# A helical minibinder against a Paenibacillus DUF1934 protein

The target was a DUF1934 domain-containing protein from Paenibacillus, and the sequence used may represent a single domain of it.

Target sequence: MKEASEGLTGRCRVRITLQGSTGSGSVDRTMEGELFPKGGSVYLRYQEPPESEMGDTTTTVKAAQSELRIIRHGQTPFEQTFAPGLRHYGYLQTPQGRMELETFTESLEVLSAGAEAEPGLPLLTVRWTYRLAVMGEPAGDFRLVLKAERLIE

The binding site lay mostly on the target's strands, where hydrophobic side chains sat among charged ones, with loops around the rim. The starting binder had 94 residues and met this surface with helices 1, 2 and 4.

Starting binder: MEDSFSQLVYVLFKLFLKGKMTEEDVVPFFINFLQYVSPSEYEKKIDELDEVFKEFIEENAGEEDKERIEELVEVLKEAMKKFFKYLLEEEEEE

This is the structural model for those sequences.
Amino acid sequence: MKEASEGLTGRCRVRITLQGSTGSGSVDRTMEGELFPKGGSVYLRYQEPPESEMGDTTTTVKAAQSELRIIRHGQTPFEQTFAPGLRHYGYLQTPQGRMELETFTESLEVLSAGAEAEPGLPLLTVRWTYRLAVMGEPAGDFRLVLKAERLIE
Amino acid sequence: MEDSFSQLVYVLFKLFLKGKMTEEDVVPFFINFLQYVSPSEYEKKIDELDEVFKEFIEENAGEEDKERIEELVEVLKEAMKKFFKYLLEEEEEE
């Protein structure tokens, strides 16, 4: 089942695209980072820009067939987990304490092209939708697409 | 509507007034959400922020709280300007 890493022999450099809106083809954010397979999952790791208000922060994304985890390490630690049809409690750490993030995942699709790495296709595509509550207050619905493409040398 | 940006901002204002988030808490959380907004929607989102502010004040107006929310709005606008300026500069590197 998890053959995502057959075309990968370790870490590779990737362009990461994160889009928070539907289908106009616009790119909301682009980063460079590393993609590596581990334990049947695909991991992405990238630095947040030092000019952002997030400070020195490293983001790790773990994508498995039915689970997505996003973890930020640094000045404001942050964790979220998504799995179809499930509720999870994550957090954003702030000076006042942990801000509780409750998510209910409506859908999650994880597509990896490790065994079918065609030129021009992403090595990883993650699409998910979820409902968010912050400290118990409903904060809306989110629809996200994350892609990772091998950087061509 | 299904405008999650406005709904999130409204909730941030609410949590701020309840004392559950300080300005220093709101900014990193807001920036985390900005990563889901297209740079081409910047002007629209500034307008939406102003609309949410007006709506929130009308529904939750204490005069003492208005000034605090106004300060927060200015901080959020500055964060948006800084974030989208950064993104636009990356697009122009080539």

Helix 1 ran along the target segment from V134 to F142, with binder K14 and K18 forming salt bridges to target E137. Helix 2 crossed target L92, L101, F78, R72 and L18, while helix 4 reached the target loop around E53.

All structures here were modeled, so every effect on binding is a prediction and none is a measurement. Each candidate was made from the working design, the best one so far, and compared with it.

## Helix 2 and the loop after it

The first candidate carried S38→Y, which left computed binding about the same, and it was not kept. In the loop after helix 2, the serine had only grazed target D28, whereas the tyrosine rested against target T22. A new contact at the rim apparently counted for little.

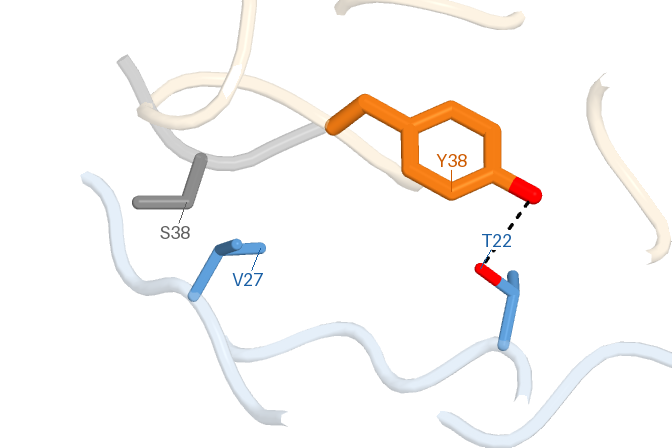
S38→Y near target T22 and V27, with the old binder overlaid on the new pose; in the close-ups, old side chains are gray, new ones orange and target residues blue. Here and below, any dashes link polar atoms that lie close in one sampled model; the discussion ignores those that don't recur across predictions.

N32→E, in helix 2, gave a predicted gain. The asparagine had hydrogen-bonded to target R72 and leaned on target F78. Glutamate formed a salt bridge with R72 and packed against R72, F78 and target L92, while binder Q7 picked up a hydrogen bond to the backbone of target G140. Glutamate plausibly suited this spot because its longer stem could lie on hydrophobic neighbors while its negative tip met the arginine. This candidate became the working design.

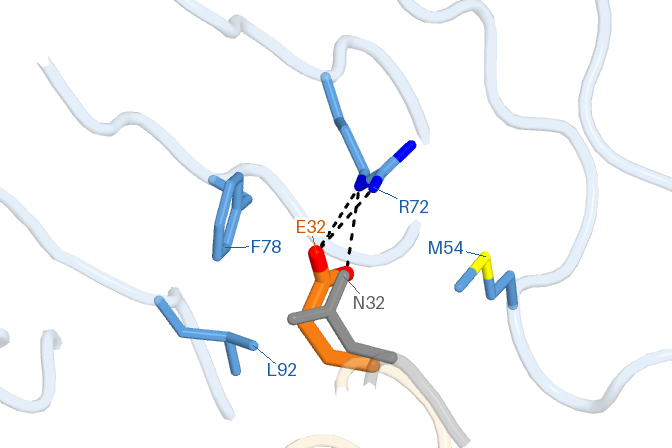
N32→E with target M54, R72, F78 and L92.

With Y36→N, one turn further along, computed binding went down sharply, and the mutation was discarded. The tyrosine had lain against target L18 and L144. The mutant could not be placed reliably on the target, so its contacts were unknown. A small polar amide was probably a poor substitute for a broad ring covering these leucines.

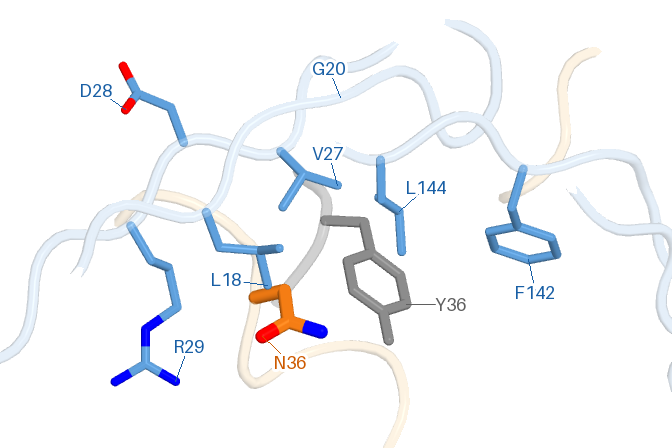
Y36→N with target residues including L18, F142 and L144.

The next candidate combined S38→Q and E90→Y, and the predicted effect was neutral. Loop position 38 traded a faint touch on target S26 for packing against target G25. In helix 4, E90 had brushed target P49, but the tyrosine found no lasting partner. Binder D25 also came to rest on target M99. These peripheral shifts seemed to matter little, and neither mutation was retained.

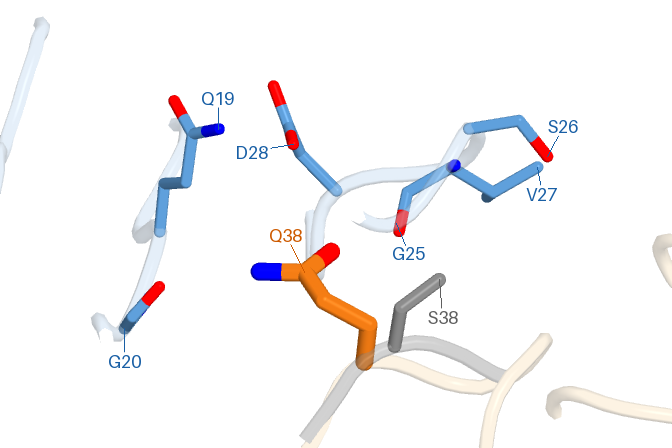
S38→Q beside target G25, S26, V27 and D28.

## Helices 4 and 2 around target R29, E53 and R72

A79→V and F83→E, both in helix 4, together made the computed binding go up. Position 79 went from no stable contact to a light touch on target E53. F83 had simply packed against target S52; the glutamate kept that contact, formed a salt bridge with target R29, and both packed against E53 and hydrogen-bonded to its backbone. Binder Y86 reached S52 as well. A carboxylate can use such polar partners in ways a phenyl ring cannot, although the pairing left each mutation's share unknown. Both entered the working design.

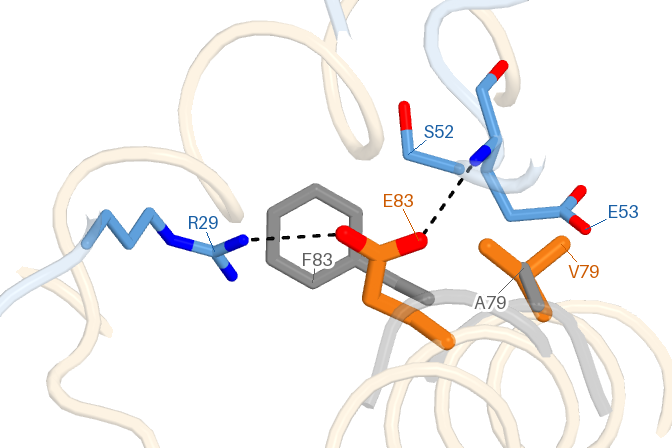
F83→E and A79→V with target R29, S52 and E53.

A candidate with E32→A and L87→M was expected to be a weaker binder and was set aside. Alanine gave up the salt bridge to target R72 and the packing on target F78 and L92, leaving a backbone hydrogen bond to R72. In helix 4, methionine settled against target R29, which leucine had hardly reached, and binder E83 gained a hydrogen bond to target S52. Those additions probably could not repay what was removed at position 32.

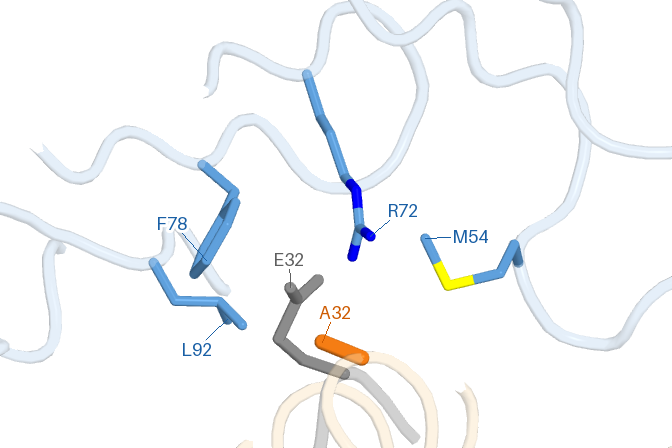
E32→A with target M54, R72, F78 and L92.

D25→T and E32→W, both in helix 2, produced a large predicted loss. D25 had hydrogen-bonded to target T94 and packed against T94, Q96 and M99, all of which the threonine only skimmed. Tryptophan still covered target F78 and L92 but offered R72 no charge partner. Elsewhere, binder S4 gained target T22, but S4 and Q7 lost target G140, and binder F33 lost target L132. The bulky ring may have shifted the whole binder, though either mutation could have contributed. The working design stayed as it was.

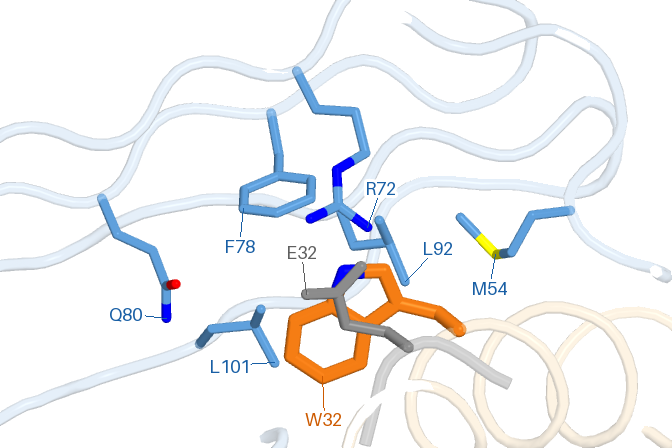
E32→W among target residues including R72, F78 and L92.

For V27→R in helix 2, computed binding was essentially unchanged, and the valine was kept. It had made no consistent target contact, whereas the arginine formed a salt bridge with target E53. Charge pairs exposed to water often bring little net benefit, since both partners are already well solvated, and that may have applied here.

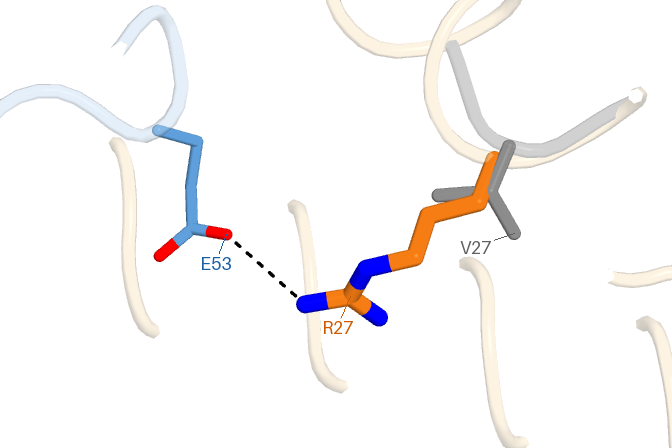
V27→R with target E53.

## Helix 2 over target L92, and the flanking positions

The predicted effect of F29→L with I31→V was positive, and both helix 2 mutations were carried forward. Leucine retained the phenylalanine's contacts with target L92, L101 and V134 but let go of M99. Valine packed against target E53 and M54, as isoleucine had. Binder P28 now rested on target T76 and L92, and binder Q35 gained a hydrogen bond to target R29, while the packing of D25 on target T94 and of E32 on target L92 disappeared. The smaller side chains may have let the helix settle differently, but neither was tested alone.

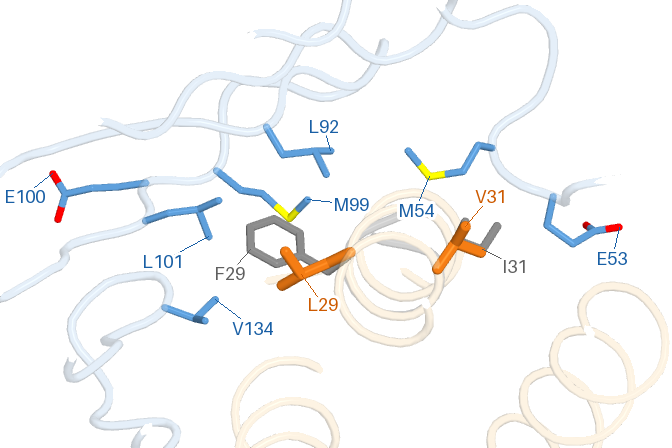
F29→L and I31→V with target residues including E53, M54, L92, L101 and V134.

Computed binding went down with E41→F and E91→Q, so both were dropped. In the loop after helix 2, E41 had hovered near target T22, S24 and G25, and the phenylalanine packed against T22. Position 91, in helix 4, had no persistent target contact in either form. The contacts did not explain the loss.

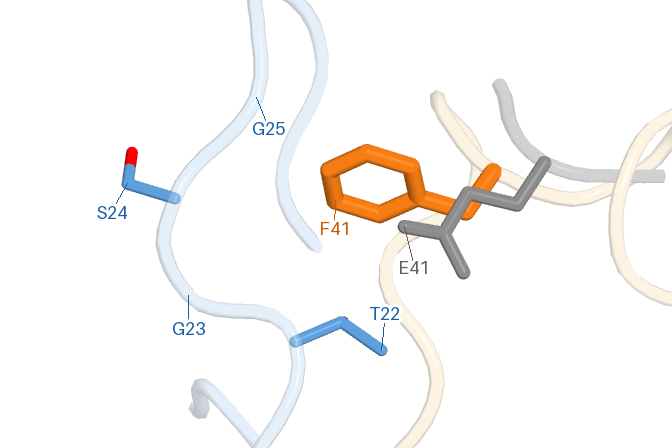
E41→F beside target T22, G23, S24 and G25.

E24→M and P28→R, early in helix 2, brought neither a predicted gain nor a loss. Position 24 stayed marginal, glancing off target T94 and Q96 before and only Q96 afterward. Arginine added a hydrogen bond to target T76 but gave up the proline's packing on target L92, and binder Q35 no longer packed against target R29. The exchanges may have canceled out, and the candidate was not adopted.

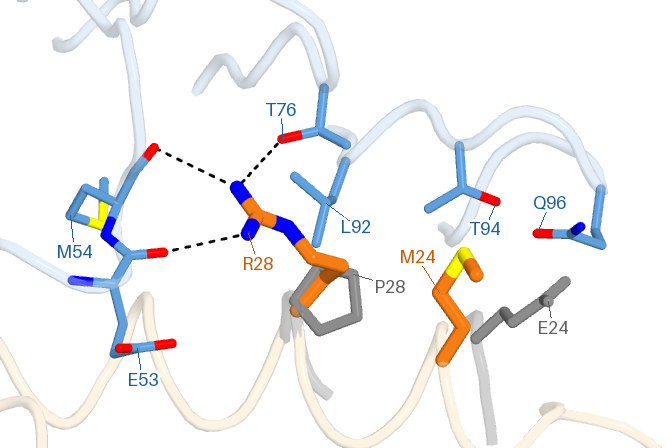
P28→R and E24→M with target residues including T76, L92, T94 and Q96.

Pairing E32→M with L87→Y led to a predicted loss, and the pair was rejected. Methionine kept the contact with target F78 but lost both the packing and the salt bridge with target R72. Position 87 swapped a slight contact with target R29 for one with target V27. Among other shifts, binder K82 gained a salt bridge to target E53, binder L29 moved from target L101 to M99, and binder Q35 lost its hydrogen bond to R29. Methionine resembles glutamate in reach, so the missing charge was a likely cause, though not an isolated one.

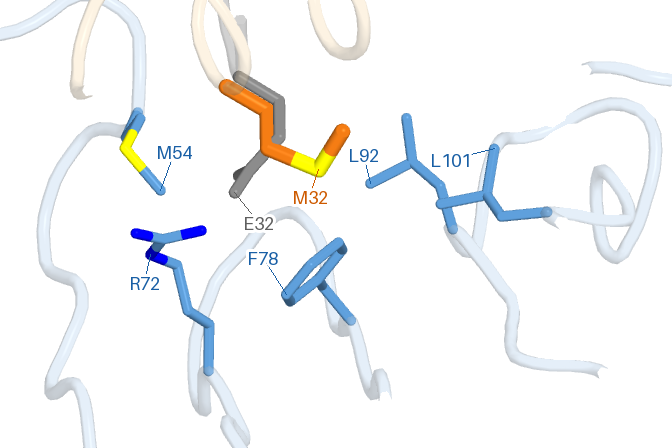
E32→M with target M54, R72, F78, L92 and L101.

## The hydrophobic patches under helix 2

Y36→W with E83→H was expected to bind about as well as the working design and did not replace it. Tryptophan kept target L18 and L144, exchanged F142 for W128, and made a backbone-to-backbone hydrogen bond with target G20. Histidine barely reached target E53, abandoning the glutamate's bonds to R29, S52 and the E53 backbone. Binder L34 and Q35 also lost backbone hydrogen bonds to R29. Either the larger ring compensated, or those polar contacts were worth less than they appeared.

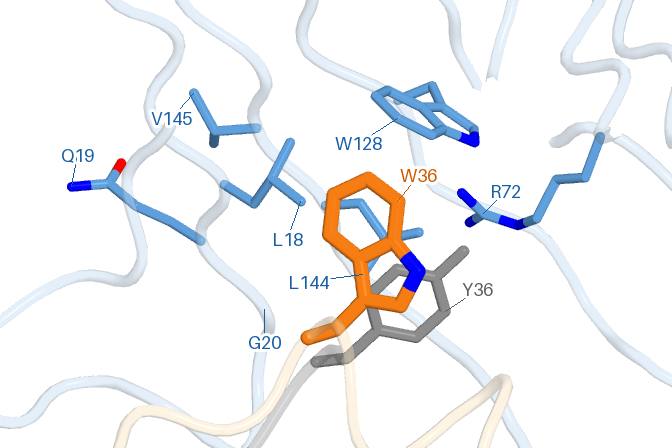
Y36→W with target residues including L18, G20, W128 and L144.

With V11→W in helix 1 and L29→V in helix 2, the predicted effect was strongly negative, and neither was kept. V11 had fitted against target E137 and A139, and L29 against target L92, L101 and V134. Modeling gave no dependable arrangement for the mutant complex. Tryptophan may have crowded helix 1, valine may have been too short for the hydrophobic patch, or both.

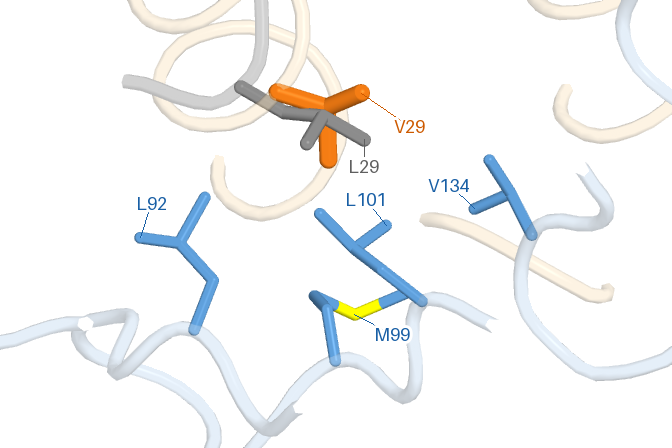
L29→V with target L92, M99, L101 and V134.

Computed binding held level with P28→W and L29→M, leaving the working design unchanged. Tryptophan stayed on target T76 and reached Q75 and T94 but left L92. Methionine kept all of the leucine's partners and added target M99, suggesting that this patch accepted another long hydrophobic side chain. Binder D25 regained packing on T94, while binder Q35 gained target L18 but lost target M54 and its hydrogen bond to target R29.

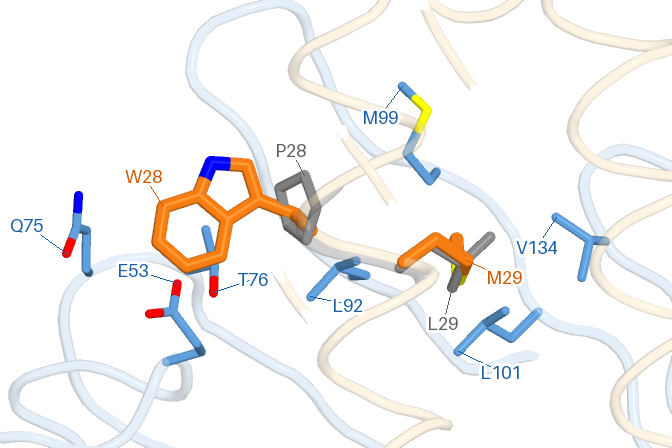
L29→M and P28→W with target residues including Q75, T76, L92, M99, L101 and V134.

## The complete interface

The best design overall was the candidate that added F29→L and I31→V to the earlier N32→E, A79→V and F83→E. It was expected to be a much stronger binder than the starting design, and its interface was modeled with confidence.

Final binder: MEDSFSQLVYVLFKLFLKGKMTEEDVVPLFVEFLQYVSPSEYEKKIDELDEVFKEFIEENAGEEDKERIEELVEVLKEVMKKEFKYLLEEEEEE

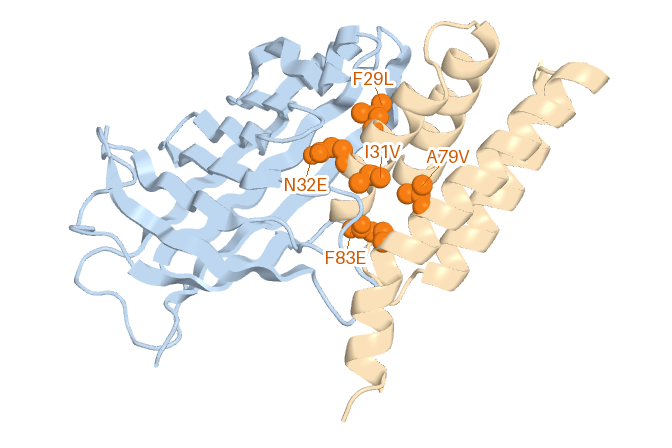
The final complex, with the target in pale blue, the binder in pale orange and side chains that differ from the start as orange spheres.

## What the predictions favor

Helix 2 carried the clearest preferences. The predictions favored glutamate at binder position 32, paired with target R72 and lying on F78. At position 36 they favored a large aromatic over target L18 and L144: tyrosine, or possibly tryptophan. Position 29 suited leucine or methionine against target L92, L101 and V134, with the leucine introduced alongside V31.

In helix 4, E83 facing target R29 was favored together with V79, although it was not shown to be essential. Binder D25 at target T94, F33 at target F142, and K14 and K18 at target E137 also supported the modeled interface, but none was varied alone.

The predictions argued against a small polar residue at 36, an uncharged one at 32, and the combination of bulk at 11 with a short side chain at 29. New contacts at binder positions 27 and 38 offered no predicted gain, so matching charge and shape beneath helix 2 appeared more useful than extending the rim.